A tyrosine on one strand of the PPC domain-containing protein from the Bacillus cereus group marked this site, lying among several other tyrosines and beneath the CDR3 loop of a designed nanobody.

The target sequence was: MRGSLLGDDSLDVYKFTVAEPRNLHIAVQNENKIGMTWVLHHESDLQQYVAYGKEQGDSIIESYQAKPGTYYLYVYKYTNQNGTYQLSIN

The nanobody started as: EVQLVESGGGLVQPGGSLTLSCAASGFTISTYFMAWYRQAPGKKRELVAYIFSDGYAFYMKSVKGRFTISRDNAKNSVYLQMNSLRAEDTAVYYCAAIRFIDRREYWGQGTLVTVSS

Predicted complex (target, then binder):
């Protein structure tokens, strides 16, 4: 899944559901070397993220032991540069 | 009233050290992504470092190994320890708090750091 963060659009939001407990592997591949990260929220607590991406070069990756429910994934650029990325949720 | 107030800026010689503090009031920082940015004269504001609620920190290449960001959720404060300061570190330093789910951003007024002999 490809996304972009352009101009004043500093934040992309993705929504998905988990039907049964599982390990999620979330990876954002930074295609233009911009400053970016991600956070993950579960529907039960919209103030505290349950996971966030760890930057390792151009990859922003973390695994998370997910309980069932609806999740919101926020992909954020913390610089003024524009770029694209590849998102995988496995 | 929500505020972030930076302090600890000043004039320092190259190779010196400073500790910046950022005190939050009107909200608790414990669930916020916290960051230090800086803006040198005539330049765009740039990230220096950020820190997640559990203490995971990330540093821009230009400051990695010289600067340390930390947070003390009990004191509702964030810090930036700056060592081995260089002339190019001269800037106004801003503290920021970001909550992604509702796009909430709070910014301080800044504290000036001048590195000059």
């Amino acid at each position: 899944m490809r996304g972009s963060l352009l101009g004043d659009d500093s934040l992309d939001v993705y929504k998905f559901t988990v039907a049964e407990p599982r390990n999620l592997h979330i990876a954002v591949q930074n295609e233009n070397k911009i400053g970016m990260t991600w956070v993950l929220h579960h529907e039960s607590d919209l103030q505290q993220y349950v996971a966030y991406g760890k930057e390792q070069g151009d990859s922003i990756i973390e695994s998370y032991q997910a309980k069932p429910g609806t999740y919101y994934l926020y992909v954020y650029k913390y610089t003024n540069q524009n770029g694209t990325y590849q998102l995988s949720i496995n | 009233e929500v505020q972030l107030v930076e302090s600890g800026g000043g004039l320092v010689q190259p190779g010196g050290s400073l500790t910046l503090s950022c005190a939050a009031s009107g909200f608790t920082i414990s669930t916020y992504f916290m960051a230090w940015y800086r803006q040198a004269p005539g330049k765009k504001r740039e990230l220096v470092a950020y820190i997640f609620s559990d203490g995971y920190a990330f540093y821009m290449k230009s400051v990695k190994g010289r600067f340390t960001i930390s947070r003390d959720n009990a004191k509702n404060s964030v810090y930036l320890q700056m060592n081995s300061l260089r002339a190019e570190d001269t800037a106004v330093y801003y503290c920021a708090a970001i909550r992604f789910i509702d796009r909430r951003e709070y910014w301080g007024q800044g504290t000036l750091v001048t590195v000059s002999s």

That tyrosine, target Tyr76, met the nanobody's Ile98 and Phe100, while CDR2 lay along the target from Gln48 to Glu55. Each mutant was made from, and compared with, the best nanobody so far, called the template. All structures and effects described here were computed predictions of the interface, not measurements.

The first substitution, I101V, shortened a CDR3 residue that rested against target His41, Leu46 and Tyr74. It gave a predicted gain and was carried into the template. Valine kept the same neighbours, so the contacts did not explain the gain, though the smaller branched side chain may have fitted more comfortably.

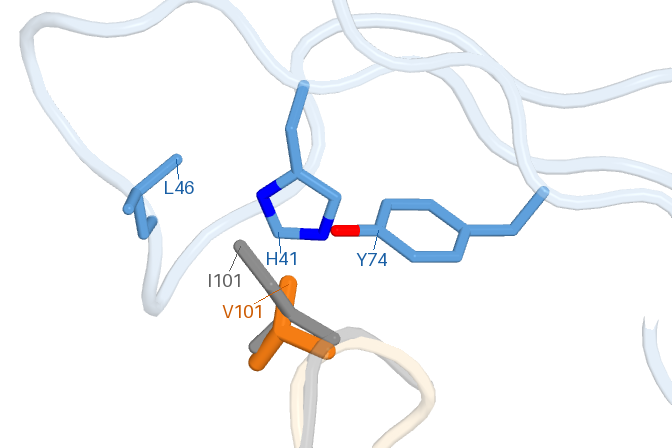
I101V is shown with target His41, Leu46 and Tyr74, the old side chain in gray, the new in orange and target residues in blue. Throughout, dashed lines are the polar contacts of just the one model drawn; only those that persist from model to model count as bonds in the text.

Y56D and I98M together replaced a CDR2 ring lying on target Tyr52 and Lys54 and a CDR3 side chain touching target Tyr76. The predicted loss was large. The nanobody could not be placed reliably on the target. Aspartate might have complemented the lysine's charge, but probably could not cover the surface that the ring had.

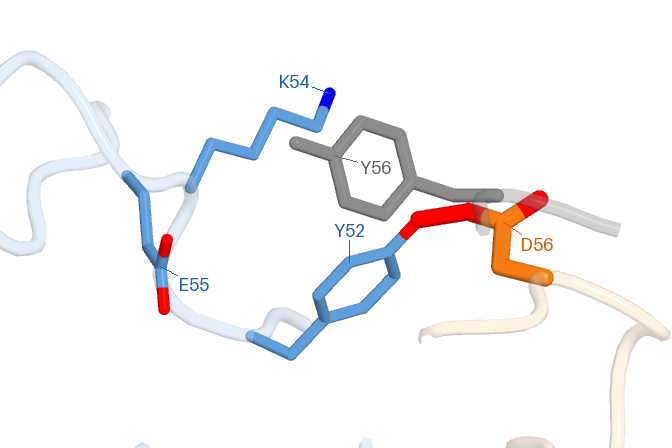
Y56D is shown beside target Tyr52, Lys54 and Glu55.

The next mutant combined S53L and Y56M in CDR2. Binder Ser53 had touched target Tyr49 and hydrogen-bonded to it through both side chain and backbone, while binder Tyr56 had covered target Tyr52 and Lys54. The pair was predicted to weaken binding greatly, and no dependable pose emerged. Losing the serine hydroxyl, the aromatic ring or both could have been responsible.

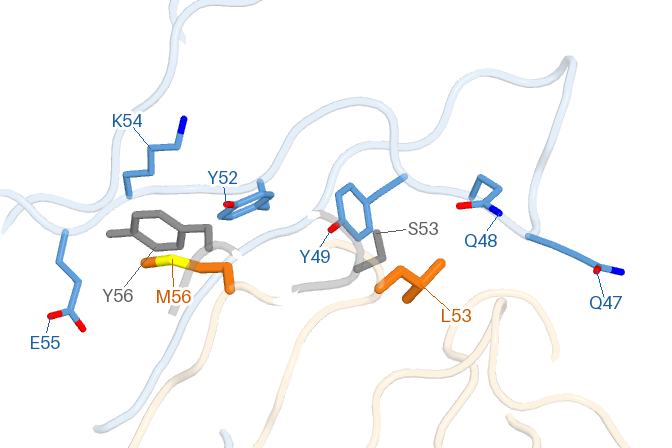
S53L and Y56M appear with target Gln47, Gln48, Tyr49, Tyr52, Lys54 and Glu55.

V101L lengthened the CDR3 valine seated among target His41, Leu46 and Tyr74. A large predicted loss followed. Leucine touched target Leu46 but no longer the histidine or tyrosine. Valine and isoleucine both branch next to the backbone, whereas leucine branches farther out, so shape probably mattered more here than hydrophobicity alone.

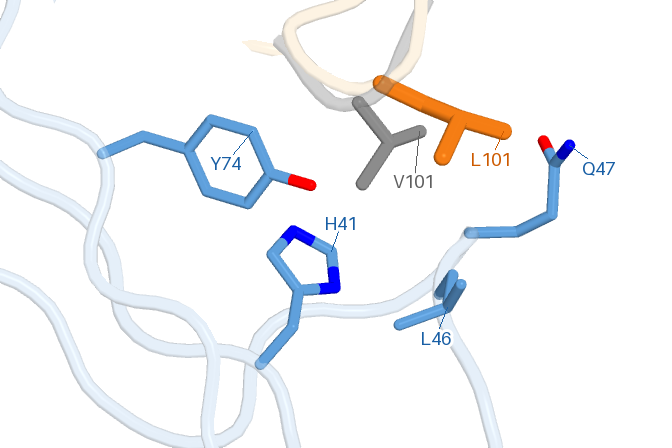
V101L is drawn with target His41, Leu46, Gln47 and Tyr74.

T31E changed a CDR1 threonine lying against target Gln47 and Gln48, and D54P changed a CDR2 aspartate that touched and hydrogen-bonded to target Tyr52. This mutant was predicted to bind far more weakly, and its placement was uncertain. Proline could not have kept that side-chain bond and may have distorted the loop, although the glutamate could also have contributed.

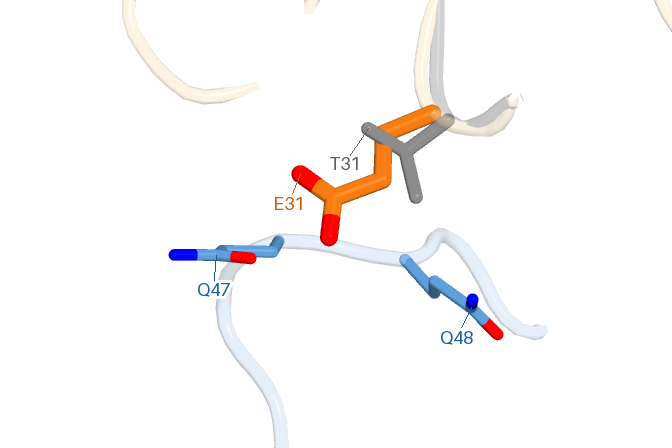
T31E, laid onto the template's pose, is shown with target Gln47 and Gln48.

Y50D and S53K put charges into CDR2, where Tyr50 had hydrogen-bonded to target Glu55 and leaned on target Tyr78, and binder Ser53 had bonded to target Tyr49. The result was a large predicted loss, with no trustworthy model of the complex. Aspartate may have repelled target Glu55, and lysine may have been too long for the serine's place.

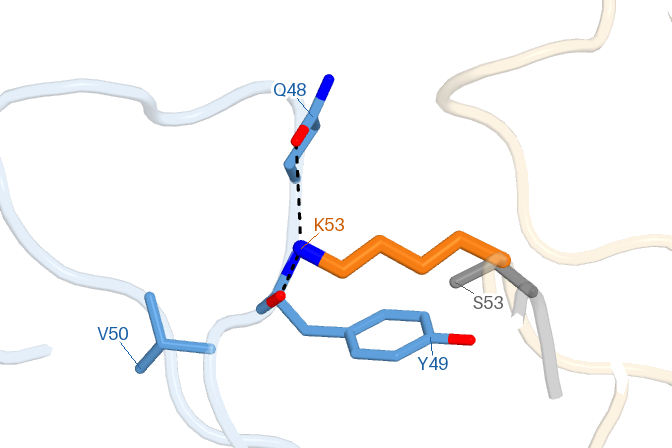
S53K appears beside target Gln48, Tyr49 and Val50.

F33L and F58Y altered a CDR1 phenylalanine that only grazed target Thr37 and Tyr49 and a CDR2 phenylalanine resting on target Glu55. Predicted binding fell sharply. Binder Leu33 made no consistent contact, while binder Tyr58 reached target Glu55 and Tyr78. Elsewhere, binder Tyr50 lost its hydrogen bond to target Glu55, and binder Ser53 its packing against target Tyr49. The ring at position 33 may have supported neighbouring CDR2 residues, but this mutant alone could not separate the substitutions.

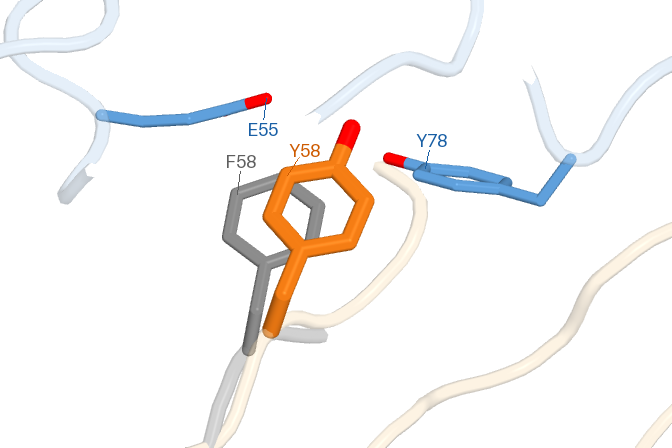
F58Y is shown with target Glu55 and Tyr78.

F100L removed the CDR3 ring that sat against target Val39, Tyr74 and Tyr76. On its own it caused a large predicted loss and left the binding pose unresolved. This patch of valine and tyrosines probably needed a broad, flat partner, which leucine could not supply.

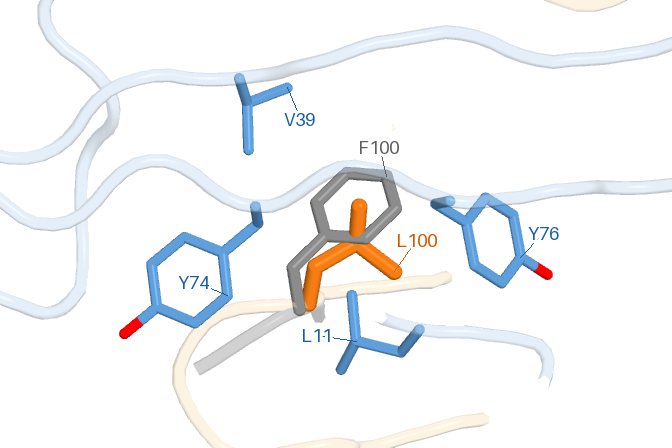
F100L is drawn among target Leu11, Val39, Tyr74 and Tyr76.

F100I replaced the same ring, this time alongside R103Y, at a CDR3 arginine that touched target Leu11. The combination was predicted to weaken binding. Binder Ile100 kept target Val39 and Tyr76 but missed Tyr74, while binder Tyr103 met target Ser10 and Tyr76 and hydrogen-bonded to the serine. Binder Thr31 and Val101 also lost target Gln47 and Leu46, respectively. The new tyrosine may have partly offset a poorer fit at position 100.

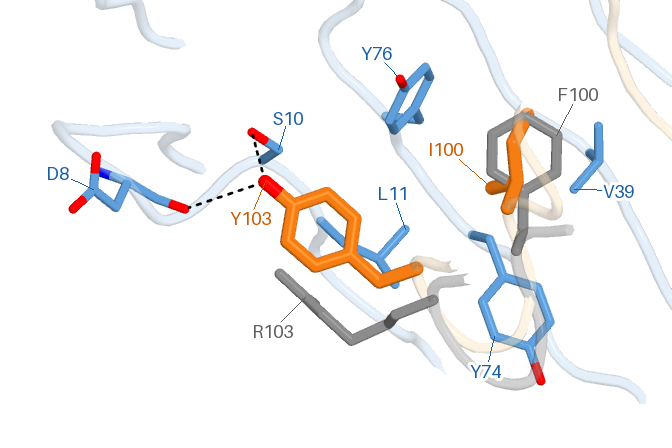
F100I and R103Y appear with target Asp8, Ser10, Leu11, Val39, Tyr74 and Tyr76.

T31S trimmed a methyl group from the CDR1 residue beside target Gln47 and Gln48. Predicted binding was essentially unchanged, and the template kept threonine. Serine only brushed those glutamines and target Tyr49, which suggested that close packing here contributed little.

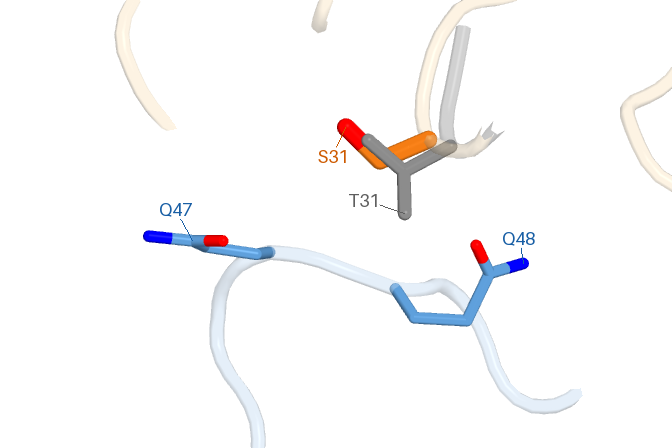
T31S is shown next to target Gln47 and Gln48.

F52L and V101P changed the CDR2 ring held among target Val39, Tyr49 and Tyr52 and the CDR3 valine against target His41, Leu46 and Tyr74. They brought a large predicted loss, and no reliable contacts could be assigned. Lost aromatic packing and a proline-constrained CDR3 were both plausible causes.

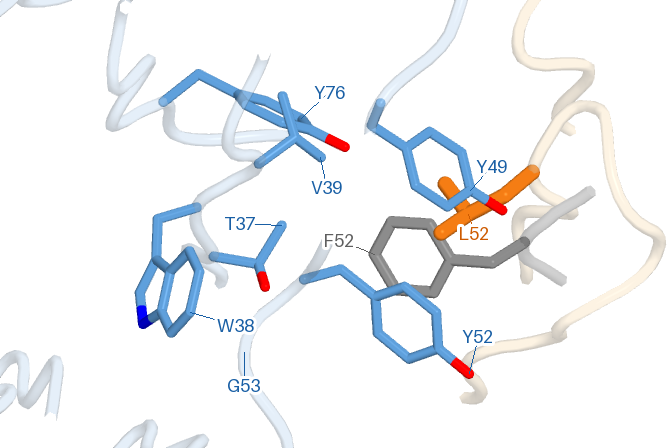
F52L is drawn with target Thr37, Trp38, Val39, Tyr49, Tyr52, Gly53 and Tyr76.

E105D shortened a CDR3 glutamate that, in this template, hydrogen-bonded to target Tyr76. Although the charge was preserved, the predicted loss was large and the pose uncertain. Aspartate may have fallen short of the tyrosine hydroxyl or changed how the loop was supported.

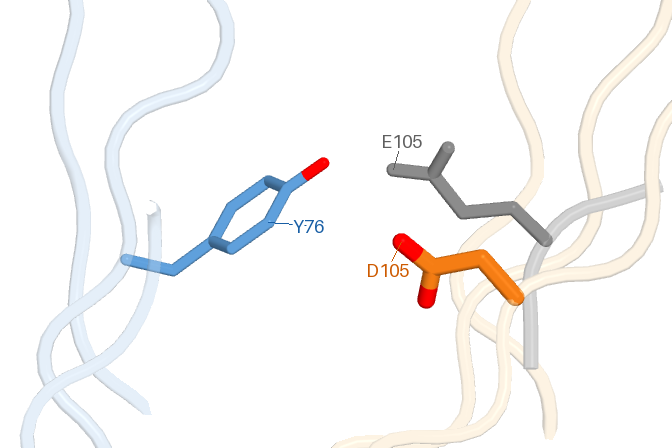
E105D is shown with target Tyr76.

Y56F took the hydroxyl from the CDR2 ring on target Tyr52 and Lys54, while F100Y added one to the CDR3 ring on target Val39, Tyr74 and Tyr76. Together they were predicted to weaken binding severely, and the complex could not be modelled with confidence. Burying a hydroxyl at binder position 100 may have been costly, but neither substitution was tested alone.

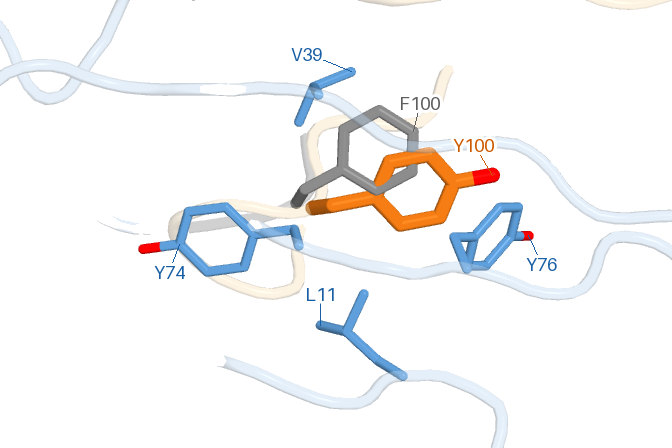
F100Y, laid onto the template's pose, appears with target Leu11, Val39, Tyr74 and Tyr76.

S53P and V101L replaced the serine bonded to target Tyr49 and the valine against target His41, Leu46 and Tyr74. This mutant showed a large predicted loss and had no settled pose. V101L had already been damaging alone, and proline, lacking both a hydroxyl and a backbone NH, may also have disrupted the serine's hydrogen bonds.

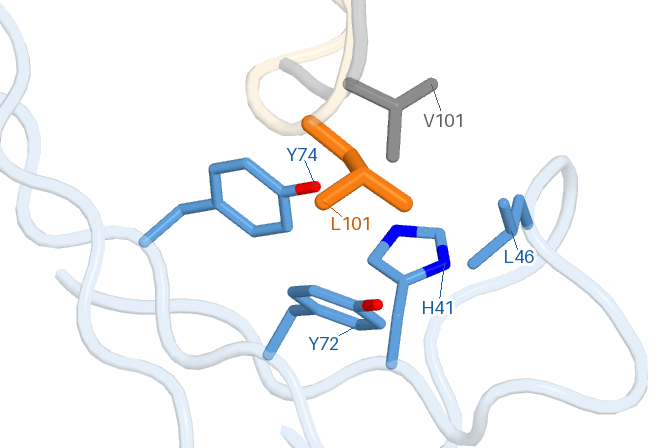
V101L, laid onto the template's pose, is shown with target His41, Leu46, Tyr72 and Tyr74.

F33W enlarged the CDR1 ring that skimmed target Thr37 and Tyr49, and F58N put an amide in place of the CDR2 ring on target Glu55. The pair was predicted to strengthen binding, and both substitutions entered the template. Binder Trp33 now lay against target Tyr76 and Tyr78, and binder Asn58 hydrogen-bonded to target Glu55, although binder Ser53 stopped packing against target Tyr49. The larger indole apparently reached aromatic surface that phenylalanine had missed, but either substitution could have contributed.

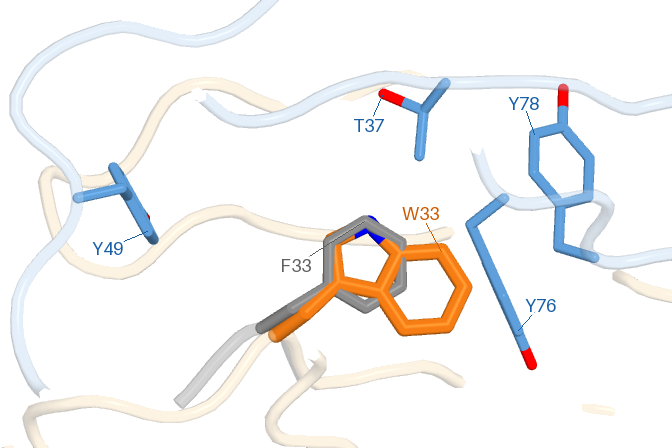
F33W is drawn with target Thr37, Tyr49, Tyr76 and Tyr78.

On this template, Y50F and Y56K changed two CDR2 tyrosines. The former had touched target Glu55 and Tyr78 and hydrogen-bonded to the glutamate, and the latter had covered target Tyr52 and Lys54. A large predicted loss resulted, with no credible placement of the nanobody. Phenylalanine could not donate that hydrogen bond, and the new lysine may have been repelled by target Lys54.

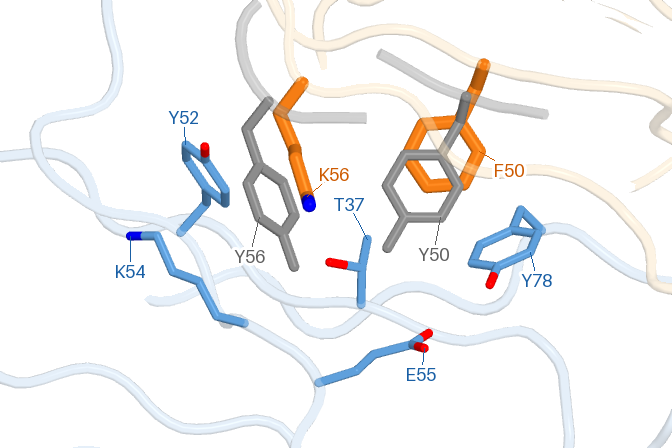
Y50F and Y56K appear with target Thr37, Tyr52, Lys54, Glu55 and Tyr78.

I98M, now alone, replaced the CDR3 isoleucine against target Tyr76. It was neutral in the prediction and was not carried forward. Methionine kept the contact, so either hydrophobic side chain seemed adequate. This pointed to Y56D as the likelier cause of the earlier paired loss, though the template had since changed.

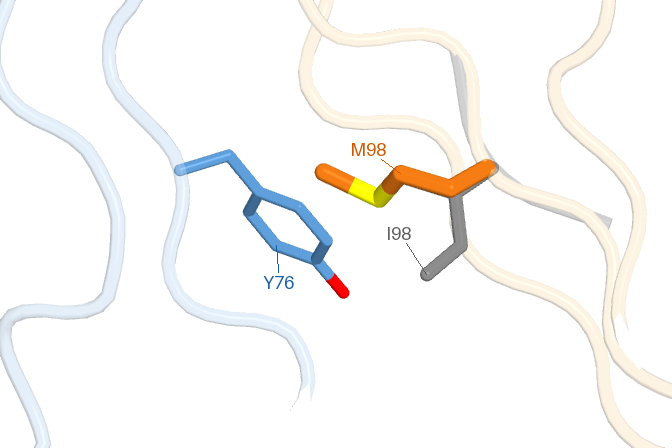
I98M is shown against target Tyr76.

N58Y exchanged the asparagine hydrogen-bonded to target Glu55 for a ring. Predicted binding stayed about level, and the template retained asparagine. Tyrosine packed against the glutamate instead of bonding to it, and binder Phe52 lost touch with target Thr37. This mutant differed from the much poorer F33L and F58Y mutant only at position 33, so tryptophan clearly outperformed leucine there, while position 58 appeared tolerant.

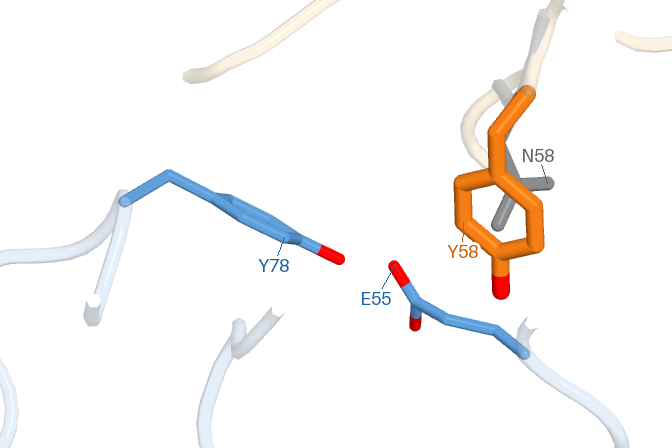
N58Y is drawn beside target Glu55 and Tyr78.

Y56R put arginine in place of the CDR2 tyrosine on target Tyr52 and Lys54. It produced a predicted loss. Arginine kept both neighbours but brought its positive charge close to the lysine. Binder Tyr50 lost its bond to target Glu55 and binder Phe52 lost target Thr37 and Val39, although binder Ser53 regained its packing against target Tyr49. Charge repulsion may have shifted CDR2 across the site.

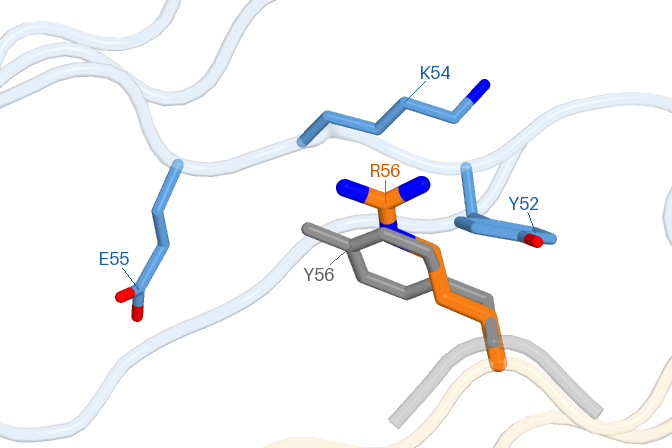
Y56R is shown with target Tyr52, Lys54 and Glu55.

The best design overall carried F33W, F58N and I101V. It was predicted to bind more strongly than the starting nanobody, and its interface was modelled with confidence.

Its sequence was: EVQLVESGGGLVQPGGSLTLSCAASGFTISTYWMAWYRQAPGKKRELVAYIFSDGYANYMKSVKGRFTISRDNAKNSVYLQMNSLRAEDTAVYYCAAIRFVDRREYWGQGTLVTVSS

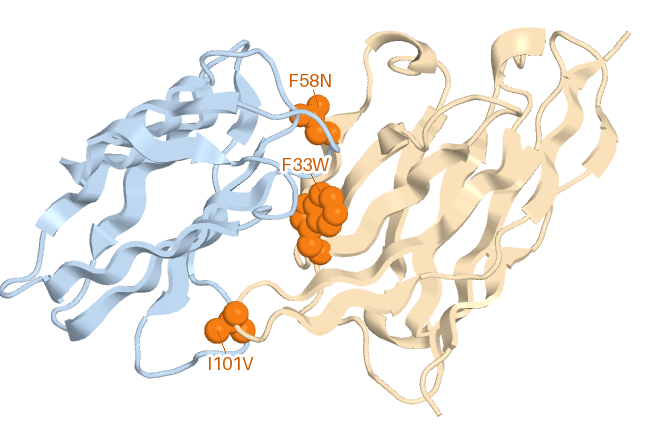
The whole final complex is shown with the target in pale blue, the binder in pale orange and the side chains changed by F33W, F58N and I101V as orange spheres.

Taken together, the predictions favored a binder that met this tyrosine-rich face with well-fitted rings. In CDR3 they favored Phe100 over target Val39, Tyr74 and Tyr76, followed by a small beta-branched residue at binder position 101, where valine beat isoleucine and leucine did badly. In CDR1 they favored Trp33, spanning target Tyr76 and Tyr78. Glutamate was also preferred to aspartate at binder position 105, although its hydrogen bond was absent from the final interface and its role remained unclear.

In CDR2, the favored designs kept the rings of Phe52 and Tyr56 and the hydrogen-bonding side chains of Tyr50, Ser53 and Asp54. Of these, only Tyr56 was changed alone, so the case for the others rested on paired substitutions. There was more freedom at binder positions 31 (threonine or serine), 58 (asparagine or tyrosine) and 98 (isoleucine or methionine). The predictions argued against an aliphatic residue at binder position 100, leucine at 33 or 101, and a positive charge beside target Lys54. Less directly, they also disfavored prolines in the contacting loops and new charges at binder positions 50, 53 and 56.